The target was a Rap1a immunity protein domain-containing protein from an unclassified Mesorhizobium.

Target sequence, possibly a single domain: MKYIIAVAVVLVSSQASKAAEGTQLLGACRELVGGLHSNNQTKDGINVPNTFTSGLCMGSMEMLQALSQLRFQGESRPALALCVPTEVRTTQYARIVVKYLDAHPEELHQDGSYLAYMALNSAFPCKEAQSAK

Starting antibody Fv, numbered sequentially along each chain: VH: QVQLQQSGAELMNPGASVKISCKSTGYGNPFYKWEWVKQRPGHGLEWMGEIDTFFDEINHNEKFKGKAIFTADASSNTAYMELSSLTSEDSAVYYCARTHGLVRGEDNYWGQGTLVTVSA VL: DVLMTQTPLSLPVSLGDQASISCRSSQTDPNNRLSNYLEWYLQKPGQSPKLLIYKVSNRYSGVPDRVSGSGSGTDFTLKISRVEAEDLGVYYCFQDYFYPPTFGGGTKLEIK

Computed backbone of the complex, before any changes:
């Protein structure tokens, strides 16, 4: 698909680069993750930092979670091949993304949304569909 | 399939320390925890603590802080628990478990248990 | 620590009977989040515990459909519709929501 690849590359390179780059996503999500604090009372007792930059990361992770639930009409498999289990919390999305980006500094020039997708897909590979079941 | 093999039974003197190993074989997902569980003879199960290997976090049951130290070696797929200042109350079977760190009902594997006996 | 109270402590049965085991938590949460971390284990004599049920009602891989779980809030139940010899042992409920995680005291399912 030559045109699809070329269009994707052009769209990534022509966007407002500061908002779309992996370094900006990593910076926002490092602030979120670095400010997480467990209250040591319950499994869900995690305090999230109250900053605008942390909110940008959290909003991005919430969008990815919502996109993971999309299905084409009449299909049960994820439309975007994003197979993150529903009980994975958005703070955990951010932690996975930071871990991935820290391990892949050679990729940080790429689009932040693409890198977040790759991080989650690497962490939760989709299993092949079982056609007879 | 993941299998866990724990080190053998230990007979220890009071005041000594013992280190129990738990080795994983087979392939598993990268999001896993090592969990440790104590069972005294004729008693139930007691959760001691965990290591989350993906996020590098250790959580203790407060009761065992200072008694148990948890470590792991990713290169050998082996977790360790060290018990210090042993007393007769430390005589028990100790289980390790390897569980999924993020998803309930995935990967749940248990070692065979290690009997620690502390002489009177 | 959250106390998980199991009843009965011993449950003698004949093969083919129905069995029902209760687990009650000493604490509640307003959003019923405990249910997302409520599990049942079976420990057969001389063996390690094995997961049967997670998130109150979901069967772990390999667990037969005669084993079921239910409940919400602070009250949870494990049922076995037709007891077989392989079902004998000590059953534990387990919660991993309140820190620290705690097991129930156990219920021994045994032959009359």
């Amino acid at each position: 698909m030559k045109y699809i690849i070329a269009v994707a590359v052009v769209l990534v390179s022509s966007q407002a680069s500061k908002a779309a780059e992996g370094t900006q996503l990593l910076g926002a999500c490092r602030e979120l993750v670095g400010g997480l604090h467990s209250n040591n009372q319950t499994k869900d007792g995690i305090n999230v930092p109250n900053t605008f930059t942390s909110g940008l990361c959290m909003g991005s992770m919430e969008m990815l979670q919502a996109l993971s639930q999309l299905r084409f009409q009449g299909e049960s498999r994820p439309a975007l091949a994003l197979c993150v289990p529903t009980e994975v919390r958005t703070t955990q999305y951010a932690r996975i993304v930071v871990k991935y980006l820290d391990a892949h500094p050679e990729e940080l020039h790429q689009d932040g949304s693409y890198l977040a997708y790759m991080a989650l897909n690497s962490a939760f590979p989709c299993k092949e569909a079982q056609s007879a079941k | 399939q993941v299998q866990l093999q724990q080190s053998g039974a230990e007979l220890m003197n009071p005041g000594a320390s013992v280190k129990i190993s738990c080795k994983s074989t087979g392939y598993g997902n990268p999001f896993y925890k090592w969990e440790w569980v104590k069972q005294r003879p004729g008693h139930g199960l007691e959760w001691m603590g965990e290591i989350d290997t993906f996020f590098d976090e250790i959580n203790h049951n407060e009761k065992f802080k200072g008694k148990a130290i948890f470590t792991a070696d990713a290169s050998s797929n082996t977790a360790y628990m060290e018990l210090s200042s042993l007393t007769s109350e430390d005589s028990a079977v100790y289980y390790c478990a390897r569980t999924h760190g993020l998803v309930r009902g995935e990967d749940n594997y248990w070692g065979q248990g290690t009997l620690v006996t502390v002489s009177a | 620590d959250v106390l998980m109270t199991q009843t009965p402590l011993s449950l003698p049965v004949s093969l083919g009977d129905q069995a029902s085991i209760s687990c009650r938590s000493s604490q509640t949460d307003p959003n019923n989040r405990l249910s997302n971390y409520l599990e049942w284990y079976l420990q057969k004599p001389g063996q390690s515990p094995k997961l049967l049920i997670y998130k109150v009602s979901n069967r772990y891989s390999g667990v037969p459909d005669r084993v079921s779980g239910s409940g919400s809030g602070t009250d949870f139940t494990l049922k076995i519709s037709r007891v077989e010899a392989e079902d004998l042992g000590v059953y534990y409920c387990f919660q991993d929501y309140f820190y620290p995680p705690t097991f129930g005291g156990g219920t021994k399912l045994e032959i009359k």

All structures and binding outcomes here were computed, and none came from an assay.

## Design 1

Heavy F55V and L102A shortened two hydrophobic side chains. F55 in CDR-H2 had rested against target R95, and L102 in CDR-H3 against target Q92 and F124. The mutant's predicted binding was diminished, and the starting design remained the incumbent. The antibody could not be placed reliably on the target. Smaller side chains probably filled these sites less well, though either mutation could have been responsible.

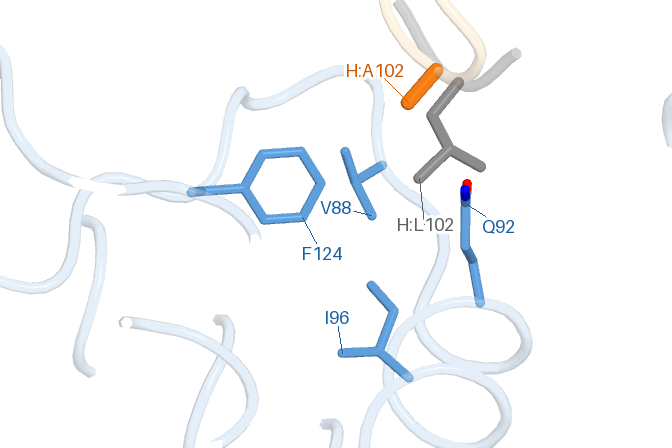
Heavy L102A near target V88, Q92, I96 and F124, with the old side chain gray, the new one orange and target residues blue. Only one of the repeated predictions is pictured each time, with dashes for its possible hydrogen bonds; the text counts only contacts that most of the models share.

## Design 2

Heavy E57D shortened the CDR-H2 acid that formed a salt bridge with target R95. Heavy P30I and D107E changed residues with no steady target contact. Given these mutations, the variant was expected to surpass the incumbent in binding, and all three were carried forward. D57 kept the bridge, while I30 and E107 made no lasting contact. A shorter acid may have held the arginine with less flexibility, but the contacts did not explain the gain.

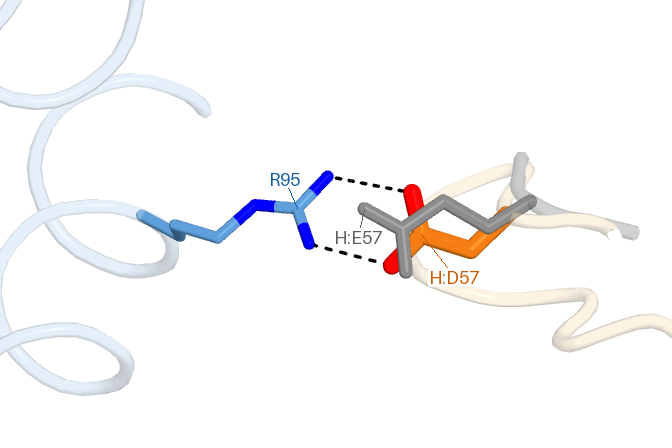
Heavy E57D beside target R95.

## Design 3

Light F98Y added a hydroxyl to the CDR-L3 ring lying against target T42, and heavy W34Y replaced a CDR-H1 residue outside the interface. Following these mutations, the target was predicted to be bound better than by the incumbent, and both were kept. Y98 still lay against T42, and Y34 stayed out of contact. Heavy R104 gained a backbone hydrogen bond to target E87, so the benefit may have been indirect.

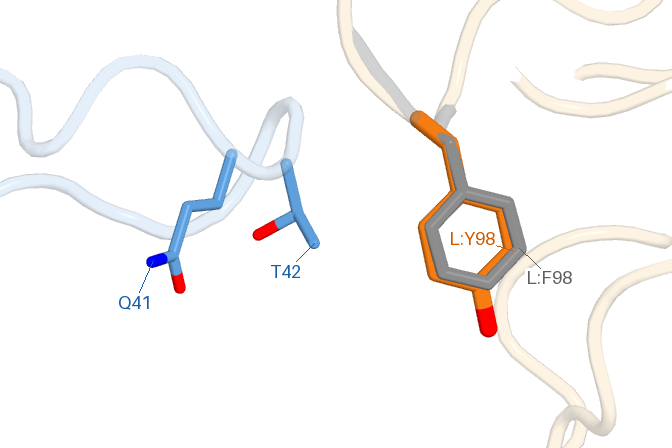
Light F98Y near target Q41 and T42.

## Design 4

Heavy F54E and D57G both altered CDR-H2. F54 had leaned on target K99 and made a backbone hydrogen bond to it, while D57 paired with target R95. In their presence, modelled binding appeared greatly diminished, and the pair was dropped. The antibody shifted, E54 only grazed K99, and G57 lost the salt bridge. Although glutamate complements lysine in charge, it probably could not replace a broad ring against the lysine's hydrocarbon stem.

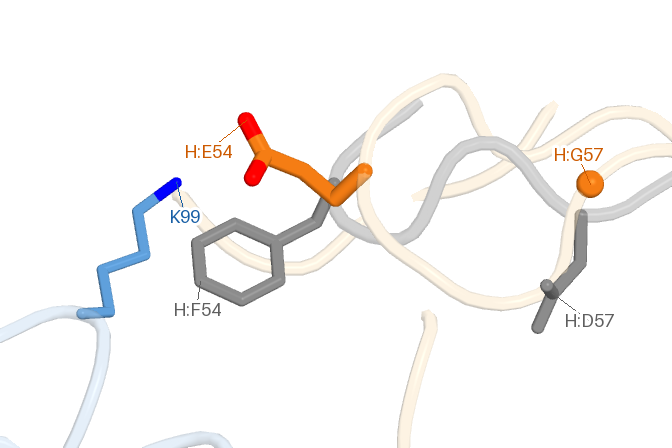
Heavy F54E and D57G near target K99, with the old binder laid onto the new pose.

## Design 5

Heavy F54L replaced the ring against target K99. Light Y99F removed the hydroxyl from a CDR-L3 residue that touched target N40 and Q41, with a backbone hydrogen bond to Q41. Against the incumbent, the pair was predicted to leave a much poorer binder and was not kept. Both backbone bonds survived, but L54 lost the packing on K99 and F99 lost that on N40. Heavy F31 also left target F124. Backbone bonds apparently could not make up for reduced side-chain contact.

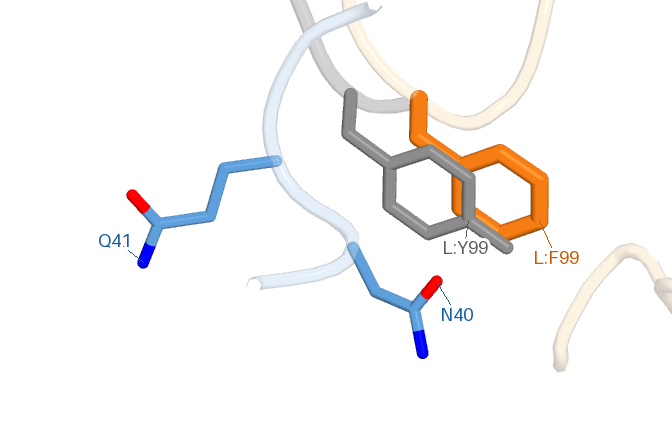
Light Y99F beside target N40 and Q41.

## Design 6

Light Y98F restored phenylalanine against target T42, and heavy T53V changed a CDR-H2 residue without steady contact. Engineered into the incumbent, they roughly preserved predicted binding and were not adopted. F98 kept the T42 contact, suggesting that the ring mattered more than its hydroxyl. Elsewhere, heavy D56 gained a salt bridge with target K99, while heavy L102 lost contact with target F124.

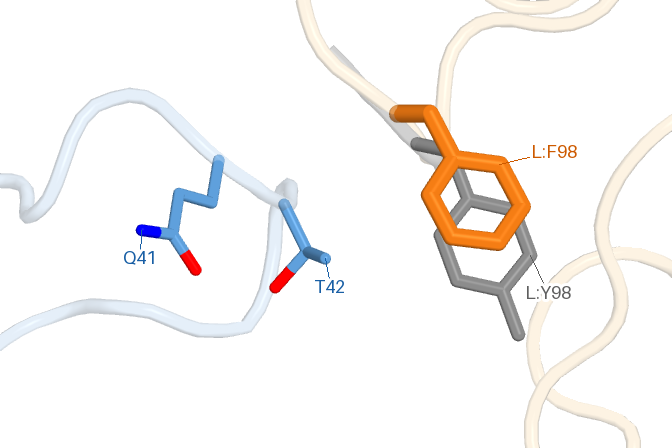
Light Y98F near target Q41 and T42.

## Design 7

Heavy D57E lengthened the acid paired with target R95, and heavy T99H enlarged a non-contacting CDR-H3 residue. The mutant's computed binding was diminished, so the incumbent stood. E57 retained the salt bridge and H99 stayed out of contact, but heavy R104 lost its backbone bond to target E87. Histidine may have disturbed CDR-H3, although the longer acid could also have contributed.

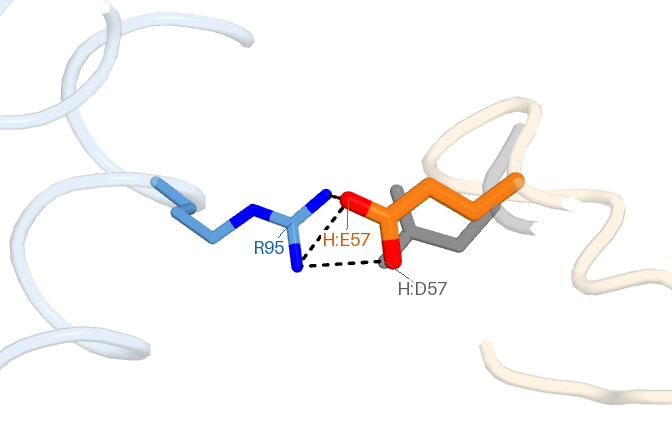
Heavy D57E beside target R95.

## Design 8

Heavy D56E altered a residue that only brushed target K99. Light K55N replaced the CDR-L2 lysine paired with target E87, and light Y99L replaced the ring against target N40 and Q41. Given these mutations, the variant was expected to bind about as well as the incumbent, which was retained. E56 remained marginal, and target E87 lost both its salt bridge and its bond to heavy R104. L99 kept the tyrosine's contacts and added target T42. Either the E87 contacts mattered little, or the leucine offset their loss.

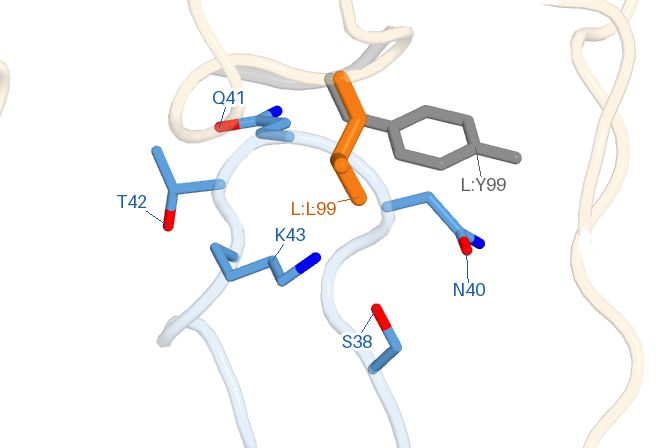
Light Y99L near target S38, N40, Q41, T42 and K43.

## Design 9

Heavy D57Y and light D96F replaced the acids paired with target R95 and K43, respectively. Heavy R104S removed an arginine that made a backbone bond to target E87 but sat near the like-charged K43. Following these mutations, the target was predicted to be bound far worse, and none was kept. No dependable binding arrangement emerged. Giving up salt bridges on both chains probably outweighed any relief of repulsion.

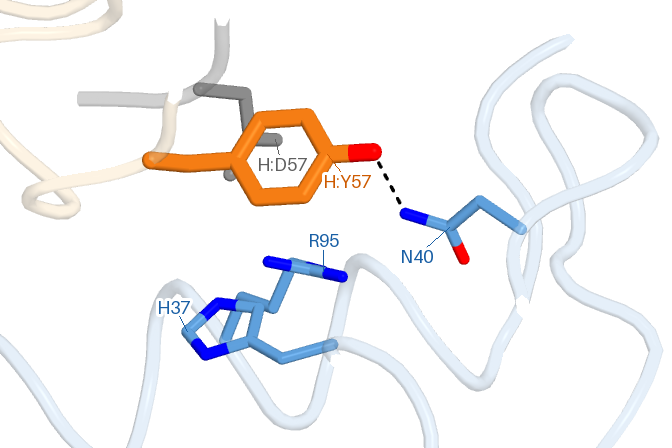
Heavy D57Y near target H37, N40 and R95.

## Design 10

Heavy D57G, light R33F in CDR-L1 and light K55E changed the salt-bridge partners of target R95, D44 and E87, respectively. In their presence, predicted binding appeared sharply diminished, and the incumbent stayed. The modelled complex was too uncertain to assign contacts. Glycine and phenylalanine offered no countercharge, and E55 would have faced another acid, so a combined electrostatic penalty was plausible.

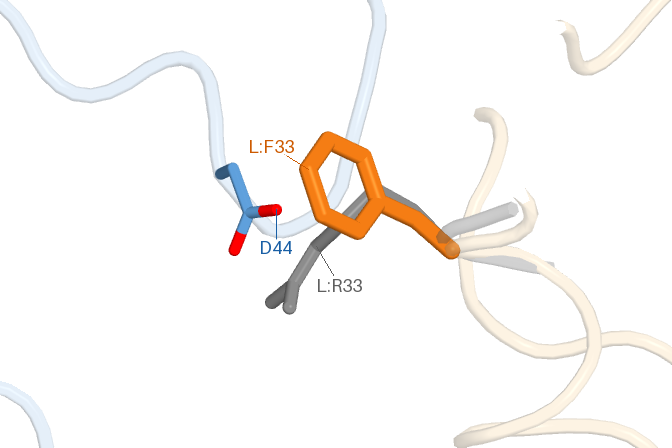
Light R33F near target D44, with the variant laid onto the earlier design's pose.

## Design 11

Heavy F54Y added a hydroxyl to the ring against target K99, light D96S replaced the CDR-L3 acid paired with target K43, and light N32G changed a non-contacting residue. Against the incumbent, these were predicted to leave a far poorer binder and were discarded. The antibody again lacked a reliable placement. As in design 9, losing the countercharge to K43 was a likely cause, but the hydroxyl or a more flexible CDR-L1 could also have been costly.

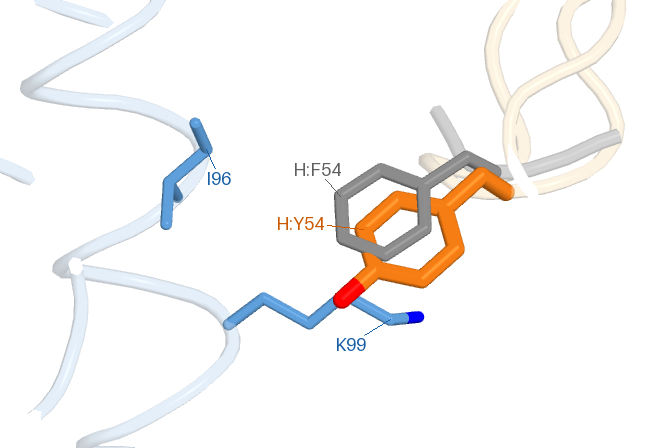
Heavy F54Y near target I96 and K99.

## Design 12

Heavy D56G removed the side chain that skimmed target K99, while heavy N29S and T53V changed residues without steady contact. Engineered into the incumbent, they tightened predicted binding, and all three were carried forward. None of the new residues held a target contact, which left the gain unexplained. Glycine may have eased the CDR-H2 turn, and the acid at heavy 56 appeared dispensable.

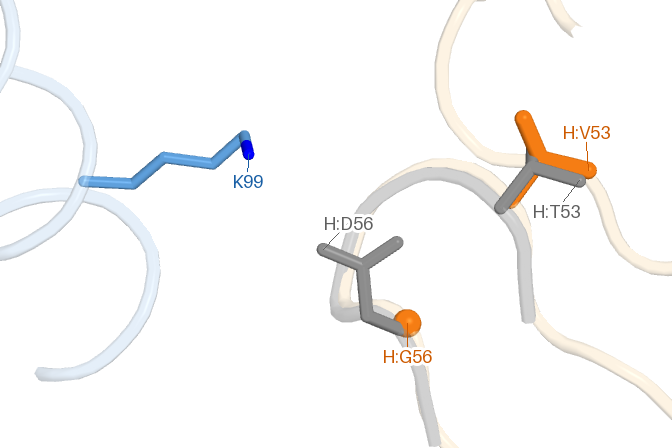
Heavy D56G and T53V near target K99.

## Design 13

Heavy F55E replaced the ring lying across target R95 and I96, and heavy D57Y replaced the acid paired with R95. The mutant's predicted binding was greatly diminished, and it was set aside. E55 formed its own salt bridge and a backbone bond with R95, plus a hydrogen bond to target Q92, but lost I96. Y57 made no lasting contact. The new polar bonds apparently did not compensate for losing the ring and the original bridge.

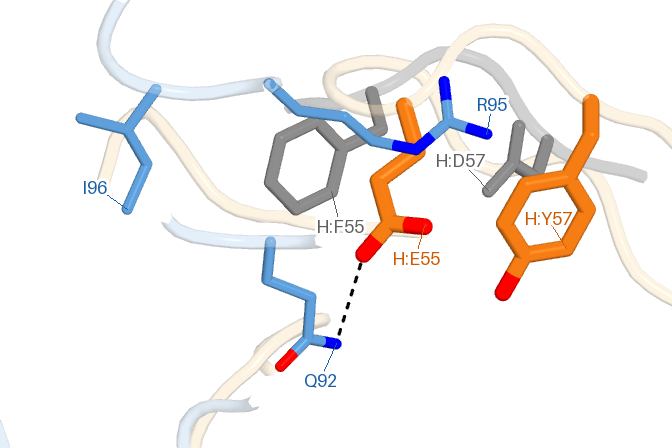
Heavy F55E and D57Y near target Q92, R95 and I96.

## Design 14

Light Y37D replaced the CDR-L1 ring against target K43, and heavy I30F enlarged a non-contacting CDR-H1 residue. Given this pair, the variant was expected to fall far short of the incumbent in binding, and neither mutation was kept. D37 did not engage the lysine, and F30 only grazed target A123. Heavy V103 and R104 also lost their contacts with target E87. The short acid probably could not replace the ring's packing, though F30 may have shared the cost.

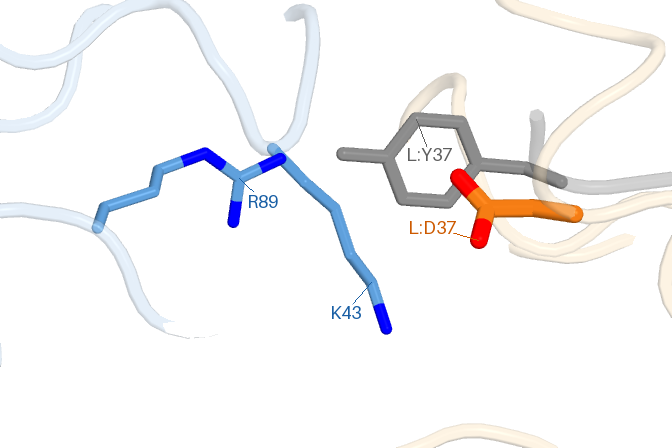
Light Y37D near target K43 and R89.

## Design 15

Heavy L102S replaced the leucine against target Q92 and F124, while light Y97S and Y99Q removed two CDR-L3 rings. Y97 had covered target T42, K43 and D44, with a backbone bond to K43 and a hydrogen bond to D44. Y99 had covered target N40 to T42, with a backbone bond to Q41. Following these mutations, the target was predicted to be bound much worse, and the incumbent remained. No credible complex was obtained, probably because smaller polar residues stripped packing surface from both chains.

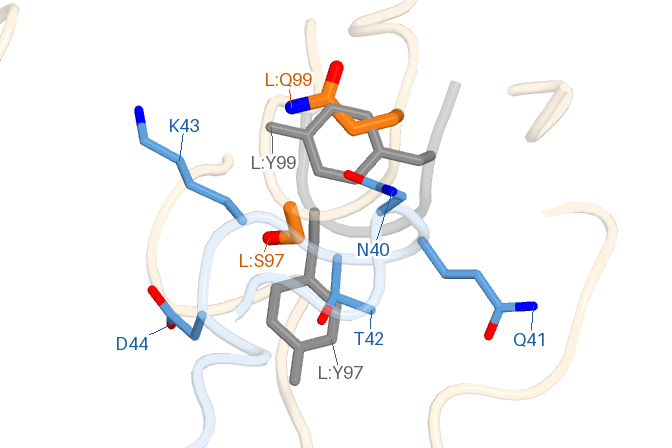
Light Y97S and Y99Q along target N40, Q41, T42, K43 and D44.

## Design 16

Heavy Y34W, outside the interface, and light Y98F, against target T42, together reversed design 3. In their presence, modelled binding appeared essentially unaffected, and the tyrosines were retained. F98 still touched T42. Heavy F54 gained target I96, while heavy V103 lost target E87 and light Y97 lost its packing on target K43. The earlier advantage of these tyrosines thus seemed to depend on the surrounding sequence.

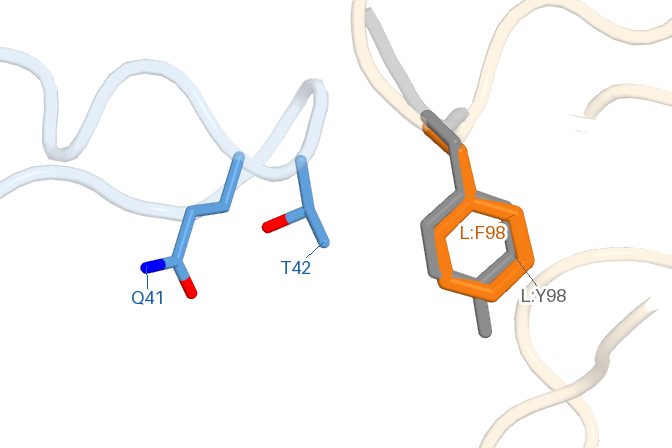
Light Y98F near target Q41 and T42.

## Design 17

Heavy F31I changed the CDR-H1 ring that sat on target I96, A123 and F124, and light V56A trimmed a non-contacting CDR-L2 residue. Against the incumbent, the pair was predicted to leave a better binder, and both were kept. I31 held the same contacts, while heavy I30 now reached target A123, heavy H100 target F124, and heavy L102 target I96. The smaller side chain may have let its neighbors settle closer, although a contribution from V56A could not be excluded.

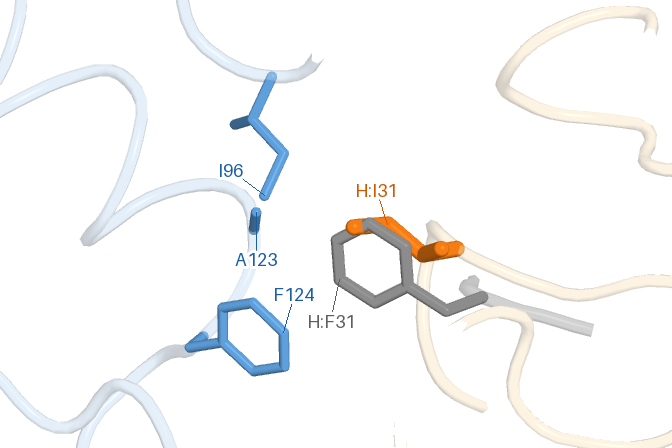
Heavy F31I against target I96, A123 and F124.

## The resulting antibody

Design 17 was the best overall, with a confidently modelled interface and far better predicted binding than the start. It carried heavy N29S, P30I, F31I, W34Y, T53V, D56G, E57D and D107E, with light V56A and F98Y.

Final sequence: VH: QVQLQQSGAELMNPGASVKISCKSTGYGSIIYKYEWVKQRPGHGLEWMGEIDVFFGDINHNEKFKGKAIFTADASSNTAYMELSSLTSEDSAVYYCARTHGLVRGEENYWGQGTLVTVSA VL: DVLMTQTPLSLPVSLGDQASISCRSSQTDPNNRLSNYLEWYLQKPGQSPKLLIYKASNRYSGVPDRVSGSGSGTDFTLKISRVEAEDLGVYYCFQDYYYPPTFGGGTKLEIK

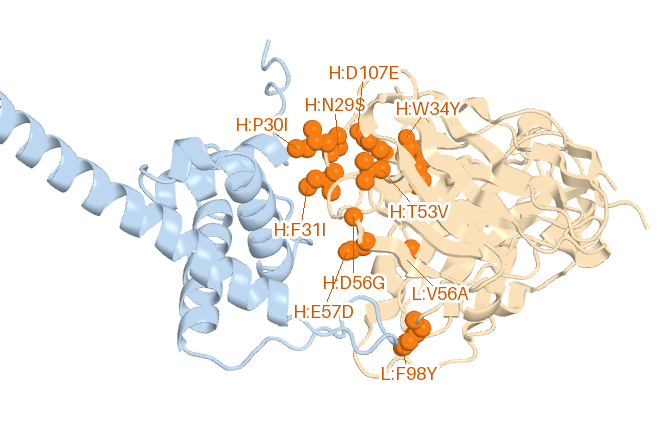
The whole final complex, with the target pale blue, the binder pale orange and side chains that differ from the start as orange spheres.

## What the predictions favored

Because mutations always came in groups, these preferences were inferences. The predictions favored hydrophobic coverage of target I96, A123 and F124, supplied chiefly by heavy I31 and L102, with I30, H100 and V103 alongside. Along the target helix bearing R95 and K99, they favored phenylalanines at heavy 54 and 55 and an acid at heavy 57, possibly best as aspartate. Heavy 56 could be glycine.

On the target's N40 to D44 loop, they favored light Y97 and Y99 with their backbone hydrogen bonds, though leucine was tolerated at light 99 and either phenylalanine or tyrosine at light 98. Target K43 was best served by the light Y37 ring together with the light D96 acid, and target D44 by light R33. The bridge from light K55 to target E87 seemed more negotiable. The one from heavy E106 to target K127 was never probed.

The predictions argued against shrinking heavy L102, removing the acids at heavy 57 or light 96, and trading contacting rings for acids, even beside a target lysine or arginine. They favored keeping packing and charge pairing together while making modest changes in and around those contacts.